Engineer: The target is bacterial large ribosomal subunit protein uL24: MQKKLHIKKGDTVVVIAGNSKGQKGRVLEVIRKTDRAIVEGVNMMKKHTKPNAEAPQGGIIEREAPVHISNLMLVDPKTGEATRVGKKLNDDGKLVRISKKTGEEIK

The starting nanobody, numbered sequentially, is: QVQLQESGGGLVQPGGSLRLSCAASGFTSSITMMRWYRQAPGEEREFVAFIDYQLRITNYADSVKGRFTISRDNGKNTLYLQMNSLKPEDTAVYFCVAEDRGLRTSWGQGTQVTVSS

Predicted starting complex, target first:
């Protein structure tokens, strides 16, 4: 049975623990196998990289390293506050994510 | 620790304008975002606007969108709220709030805005 994750690609999140605590960004990728996410601008680490479009010469570049989802909370899109995620049925009968702080839908 | 002091409140007629200021002092380099809240007599505090320094975004409560503008000075130590087209419903104590990298929040003491003919 597939594990249910509280975040998805495109969410804005904040790191709540560890060396990256307080850093915020948009989720670029969710790695379900390890329960981690790549978050834009968060957990920047040096990486030995072969030549590619971003680093034509290769070498050492800074890239986002994965962050475990247990260290991430969603940022309420209306108020900018960190919030836990709830669920409710919308007017169309679809289950949607909501901010527990405001009740606002998290798309 | 961040300390916040609001100013610029006062009495204004409907349709008028005010600019609120929030001076931040202390460890202001750790501030990651700032917000305005307001509280009318007998009501709960309500969100007004935020500016996020990391994500470089702003947003507003629907009731003030298009009339209020949140901004800051270049040094990040003064937050502003430009309030135009003021209505009696905007009457409240306005609070400045800062969030730092440790996810701690600091609140100012508030400044009274009264919109009355």
């Amino acid at each position: 049975m597939q594990k249910k994750l509280h975040i998805k690609k495109g969410d804005t999140v904040v790191v709540i623990a560890g060396n990256s605590k307080g850093q915020k960004g948009r989720v670029l990728e969710v790695i379900r196998k390890t329960d981690r996410a790549i978050v834009e601008g968060v957990n920047m680490m040096k990486k030995h990289t072969k030549p590619n479009a971003e680093a034509p010469q290769g070498g050492i570049i800074e890239r986002e390293a994965p962050v475990h989802i247990s260290n991430l909370m969603l940022v309420d899109p209306k108020t900018g506050e960190a919030t836990r995620v709830g669920k409710k049925l919308n007017d169309d009968g679809k289950l949607v994510r909501i901010s527990k702080k405001t009740g606002e839908e998290i798309k | 620790q961040v300390q916040l002091q609001e100013s610029g409140g006062g009495l204004v007629q409907p349709g008028g304008s005010l600019r609120l200021s929030c001076a931040a002092s202390g460890f202001t380099s750790s501030i990651t975002m700032m917000r305005w809240y307001r509280q009318a007599p007998g009501e709960e505090r309500e969100f007004v606007a935020f500016i996020d320094y990391q994500l470089r975004i702003t947003n507003y409560a629907d009731s003030v969108k298009g009339r209020f503008t949140i901004s800051r000075d270049n040094g990040k130590n003064t937050l502003y709220l430009q309030m135009n087209s003021l209505k009696p419903e905007d009457t409240a104590v306005y609070f400045c709030v800062a969030e730092d990298r440790g996810l701690r929040t600091s609140w100012g003491q508030g400044t009274q805005v009264t919109v009355s003919s």

Analyst: Every structure and binding outcome here comes from computation, not experiment.

Engineer: The first trial is M33A, in the binder's CDR1. The methionine rests against target G80.

Analyst: The modelled interface improves, so M33A is carried forward. Alanine only grazes target K24. The long methionine may have crowded this spot more than its contact was worth.

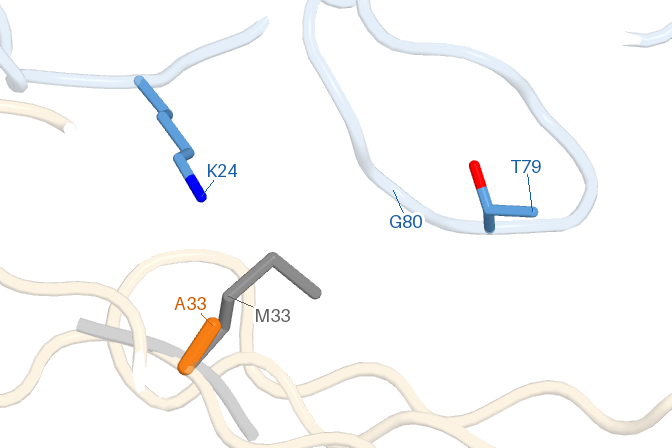
M33A near target K24, T79 and G80, with the old side chain gray, the new one orange and target residues blue. The close-ups each come from a single predicted structure, whose polar contacts are dashed; some don't hold up in repeat predictions, and the text doesn't count them.

Engineer: What about F50E in CDR2? The phenylalanine lies against target K78, T79 and G80.

Analyst: Predicted affinity decreases sharply, and no reliable pose emerges. Glutamate might seem to suit a nearby lysine, but this stretch probably needs the ring's broad, nonpolar face.

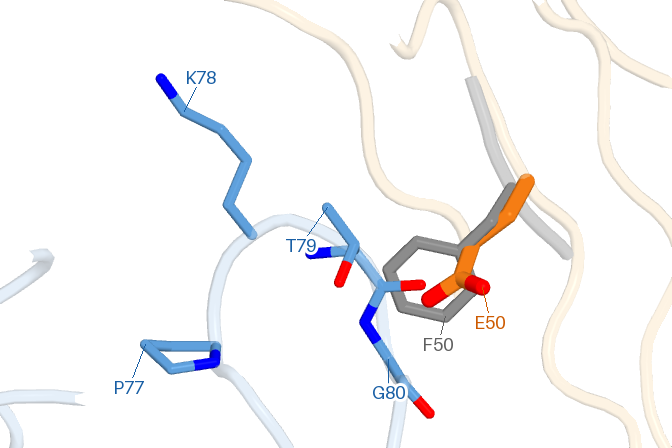
F50E overlaid on the lead's pose, with target P77, K78, T79 and G80.

Engineer: A33G shrinks position 33 again. The alanine just brushes target K24.

Analyst: It is predicted to bind far worse, with no dependable placement. That faint contact hardly explains it; glycine may loosen the binder's backbone or leave a cavity.

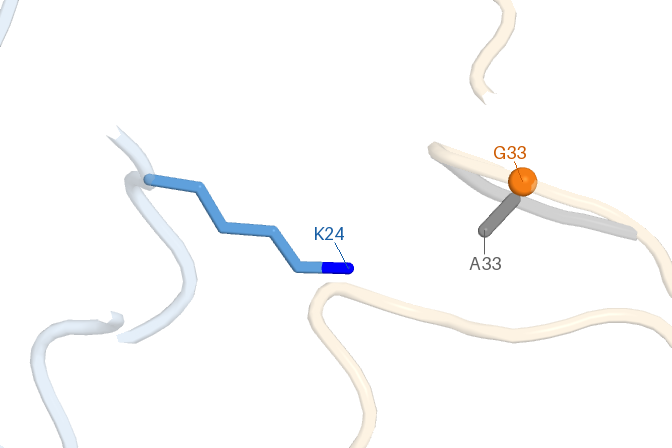
A33G overlaid on the lead's pose, beside target K24.

Engineer: Next is R35E+L55I. In CDR1, R35 hydrogen-bonds to the backbone of target T79 and G80 and lies against E81, though near the like-charged K24. In CDR2, L55 touches target T12 and K24.

Analyst: The modelled interaction gets much weaker, and the pose is uncertain. Glutamate cannot donate those hydrogen bonds and may repel E81, while isoleucine branches differently from leucine. Either could be responsible.

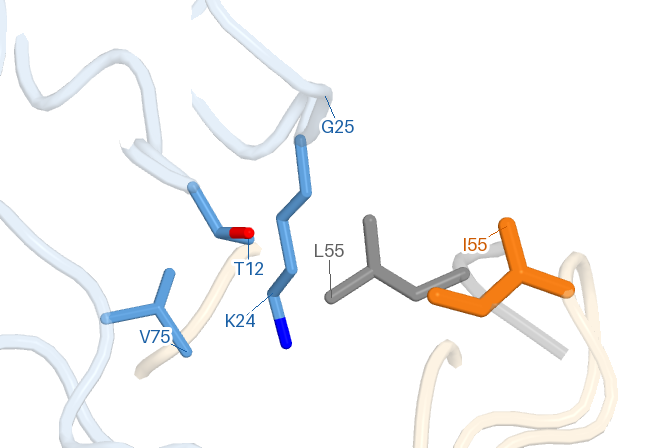
L55I overlaid on the lead's pose, with target T12, K24, G25 and V75.

Engineer: And D52E+E99L? Binder D52 in CDR2 and E99 in CDR3 both form salt bridges with target K24.

Analyst: The modelled interface deteriorates badly, leaving no trustworthy pose. One acid is lengthened and the other removed, which plausibly disrupts their shared hold on the lysine.

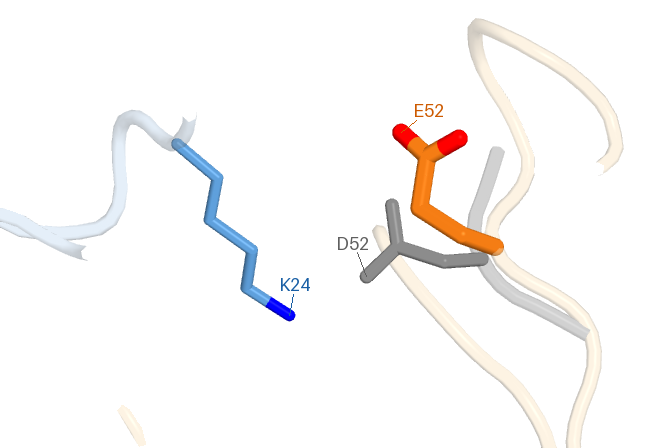
D52E overlaid on the lead's pose, beside target K24.

Engineer: R35Q+G102E changes the arginine that bonds to target T79 and G80, plus a CDR3 glycine that skims target K21.

Analyst: The pair is predicted to diminish binding greatly, and the binder finds no convincing position. Glutamine lacks arginine's reach and charge, a likely cost, though G102E may contribute.

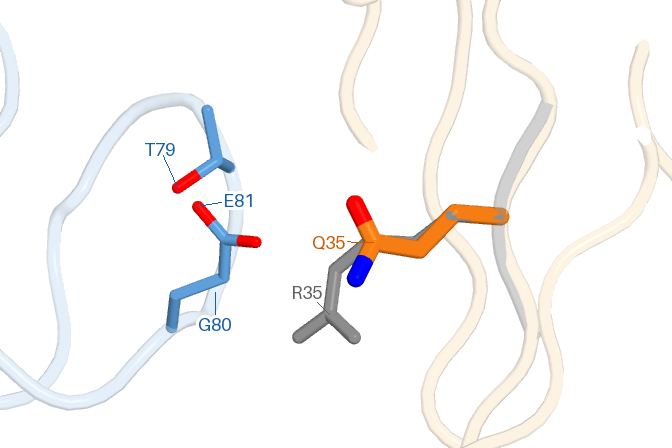
R35Q overlaid on the lead's pose, with target T79, G80 and E81.

Engineer: L55S+L103E replaces two binder leucines. L55 meets target T12 and K24; L103, in CDR3, covers target V14, I16, K21 and G22.

Analyst: Predicted affinity decreases steeply, without a reliable pose. Both mutations remove nonpolar surface, and a charge probably sits poorly against valine and isoleucine, but their effects cannot be separated.

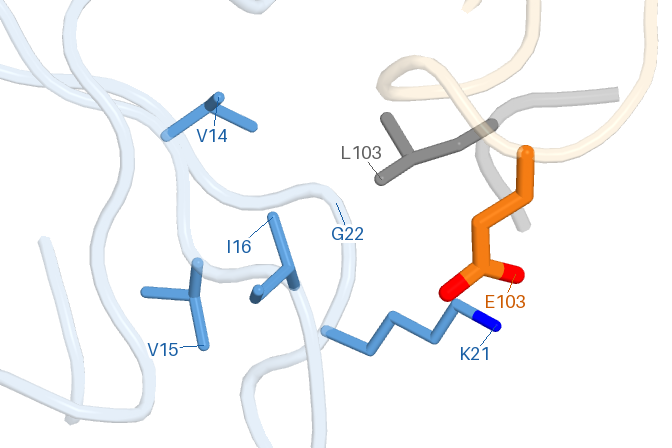
L103E overlaid on the lead's pose, with target V14, V15, I16, K21 and G22.

Engineer: What does L55E do alone, replacing the leucine against target T12 and K24?

Analyst: The modelled interaction gets far weaker, with no settled arrangement. Leucine presumably fits against the threonine and the lysine's hydrocarbon stem, a job an acid does poorly.

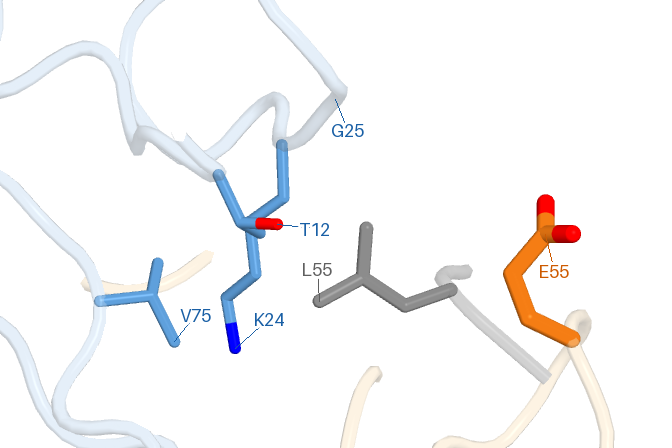
L55E overlaid on the lead's pose, with target T12, K24, G25 and V75.

Engineer: Now Y53F+T105N, in CDR2 and CDR3. Neither original residue touches the target consistently.

Analyst: This design is predicted to bind better and becomes the current lead, keeping M33A. Neither new residue makes steady contact either, so the contacts don't explain the gain.

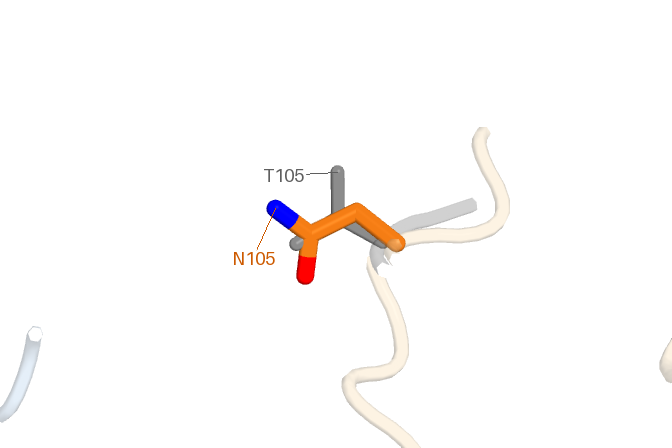
T105N, with no target residue close enough to draw.

Engineer: D52Q+Q54K alters the binder's salt bridge to target K24, along with a CDR2 glutamine that lies against K24 and hydrogen-bonds to the backbone of G22 and K24.

Analyst: The modelled interface deteriorates severely, and no credible pose remains. Removing a negative charge while adding a positive one likely makes this region unwelcoming to the target's lysine.

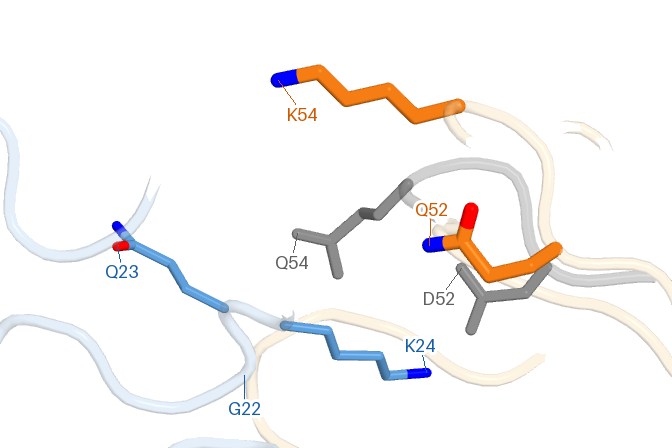
Q54K and D52Q overlaid on the lead's pose, with target G22, Q23 and K24.

Engineer: How about R101F+G102D in CDR3? R101 lightly touches target K21 and G22, and G102 grazes K21.

Analyst: Predicted affinity increases, and both mutations join the current lead. F101 settles against target G22, and their backbones form a hydrogen bond. D102 still only grazes K21, while binder L103 loses its contact with target V14. The closer fit may help, as may a less positive loop beside a lysine, but neither mutation can take sole credit.

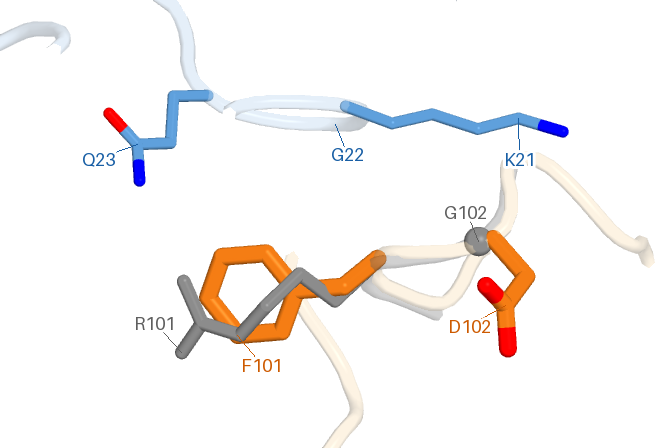
R101F and G102D beside target K21, G22 and Q23.

Engineer: Then R35L+L55F. R35 bonds to the backbone of target T79 and G80, and L55 now touches target T12, K24 and G25.

Analyst: This is predicted to diminish binding severely, leaving the placement unresolved. Leucine's side chain cannot supply arginine's hydrogen bonds, and phenylalanine may be too bulky at 55.

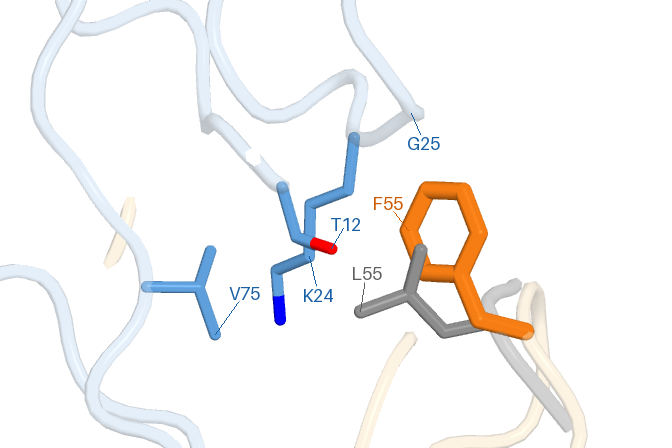
L55F overlaid on the lead's pose, with target T12, K24, G25 and V75.

Engineer: T32I+L55F pairs that same leucine replacement with a change in CDR1, where T32 brushes target G22 and K24.

Analyst: The modelled interaction gets much weaker, again without a reliable pose. L55F is common to both trials, which casts suspicion on the ring, though T32I could also be costly.

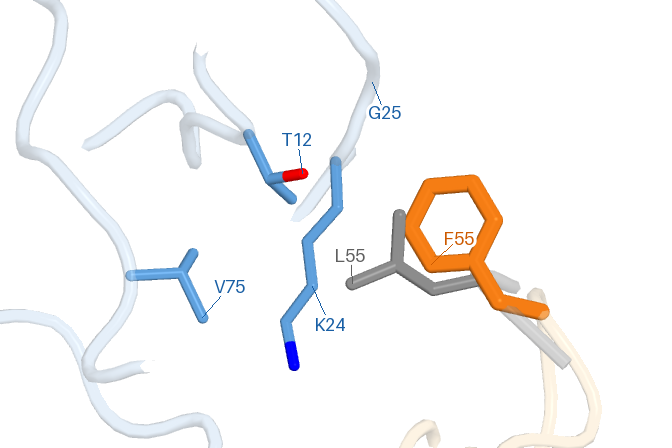
L55F near target T12, K24, G25 and V75.

Engineer: What of F50N+Q54W? F50 covers target K78, T79 and G80. Q54 lies against target Q23 and K24, bonding to the backbone of G22 and K24.

Analyst: It is predicted to bind worse. N50 touches only T79, and W54 keeps the Q23 and K24 contacts but drops the G22 bond. Binder R35 also loses its bond to T79, and L103 its contact with G22. These scattered losses likely add up.

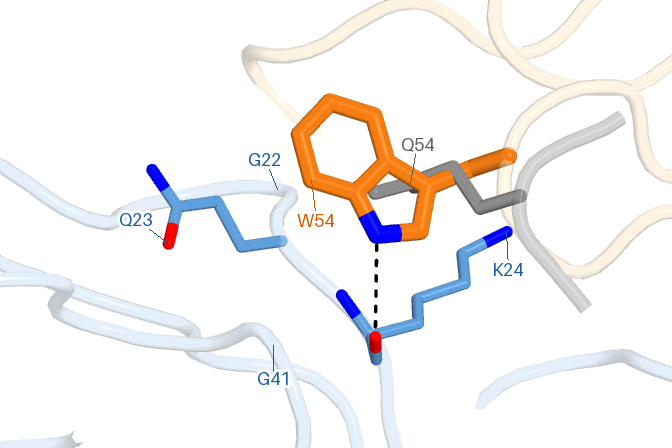
Q54W with target G22, Q23, K24 and G41.

Engineer: Q54W+E99Y replaces that glutamine along with E99, which forms a salt bridge with target K24.

Analyst: Predicted affinity decreases drastically, and no dependable pose appears. W54 allowed a pose in the previous trial, so losing the acid at 99 is the likelier cause, although that isn't isolated.

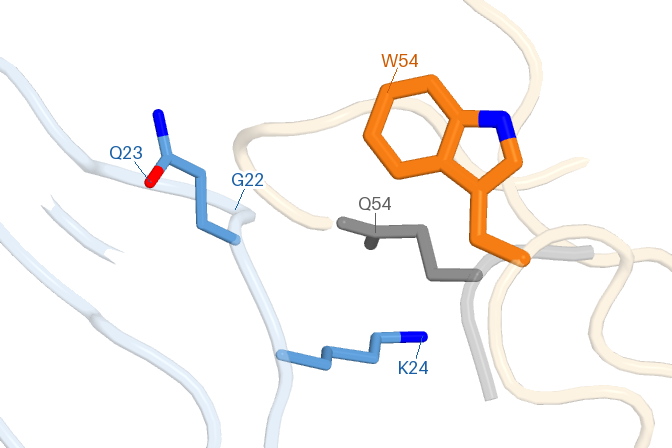
Q54W overlaid on the lead's pose, with target G22, Q23 and K24.

Engineer: And T32D alone? The threonine has only faint contact with target G22 and K24.

Analyst: The modelled interface deteriorates greatly. D32 makes no steady target contact, and binder F101 no longer rests on G22, although L103 regains V14. The aspartate may shift CDR3, but these small changes don't fully explain so large a loss.

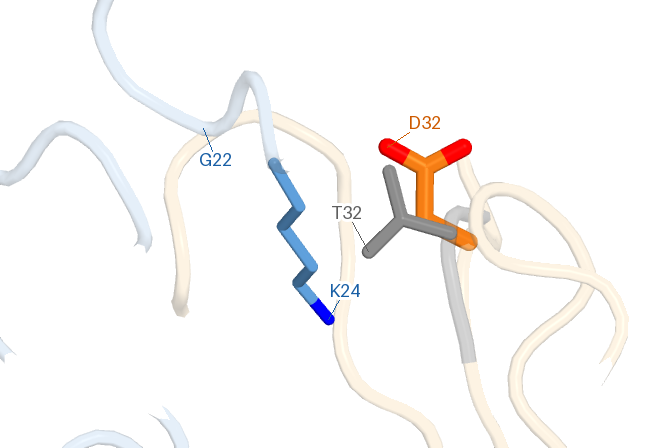
T32D beside target G22 and K24.

Engineer: Next, L55Y+D102S. L55 sits against target T12, K24 and G25, while D102 skims target K21.

Analyst: The variant is predicted to bind far worse, with no convincing pose. Tyrosine may overfill the leucine's space, as suspected for phenylalanine, and losing the acid near K21 could add to that.

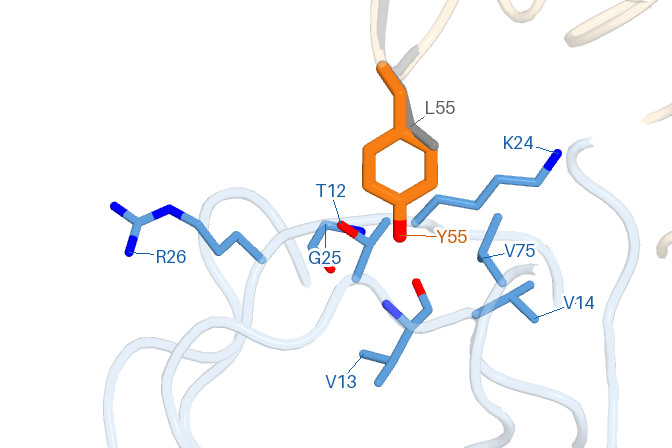
L55Y overlaid on the lead's pose, with target T12, V13, V14, K24, G25, R26 and V75.

Engineer: What happens with F50D, replacing the ring against target K78, T79 and G80?

Analyst: The modelled interaction gets far weaker, and the pose is unreliable. Like glutamate and asparagine, aspartate probably cannot replace the ring's nonpolar coverage.

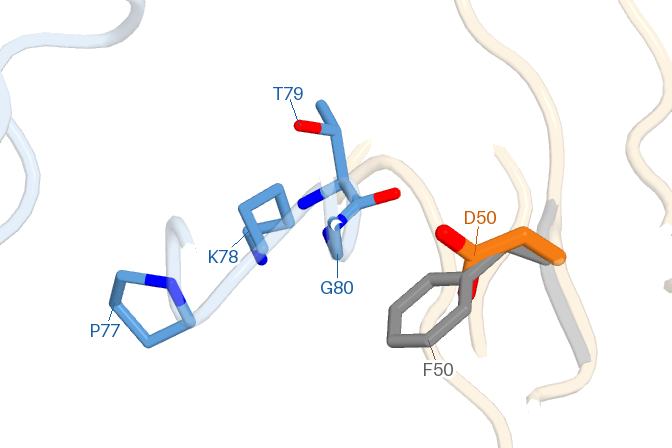
F50D overlaid on the lead's pose, with target P77, K78, T79 and G80.

Engineer: Which design comes out best overall?

Analyst: The one carrying M33A+Y53F+R101F+G102D+T105N. It is predicted to bind far better than the start, with a confidently modelled interface. Its sequence is: QVQLQESGGGLVQPGGSLRLSCAASGFTSSITAMRWYRQAPGEEREFVAFIDFQLRITNYADSVKGRFTISRDNGKNTLYLQMNSLKPEDTAVYFCVAEDFDLRNSWGQGTQVTVSS

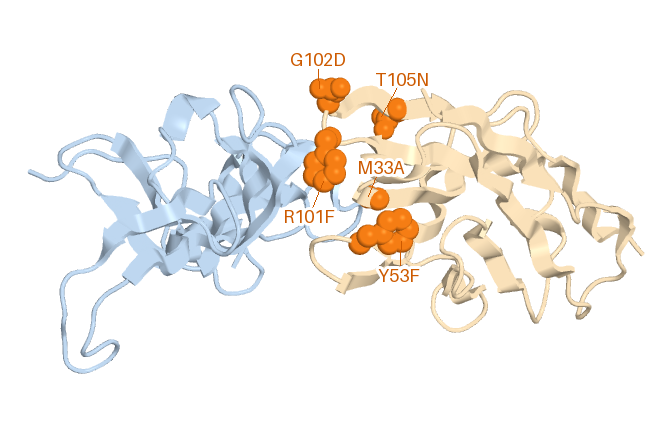
The final complex, with the target pale blue, the binder pale orange and side chains that differ from the start as orange spheres.

Engineer: What does this target want from a binder?

Analyst: The predictions favor gripping two neighboring regions. Around target K24, they favor acids at binder 52 and 99, glutamine at 54 for backbone hydrogen bonds, and leucine at 55 for a nonpolar fit. Nearby, binder F101 rests on target G22, and L103 covers I16, K21 and G22.

Along target P77 to E81, they favor an aromatic ring at binder 50 and arginine at 35 to reach the backbone. Binder F47 adds packing, Y37 and N59 add hydrogen bonds, and D62 forms a salt bridge with target K78; none of these four is varied.

At binder 33, alanine is favored over methionine or glycine. The predictions argue against acids at 32, 50 and 55, even with target lysines close by. More tentatively, since the evidence comes from paired mutations, they argue against rings at 55, a charge at 103, and replacing R35 or either acid that holds target K24.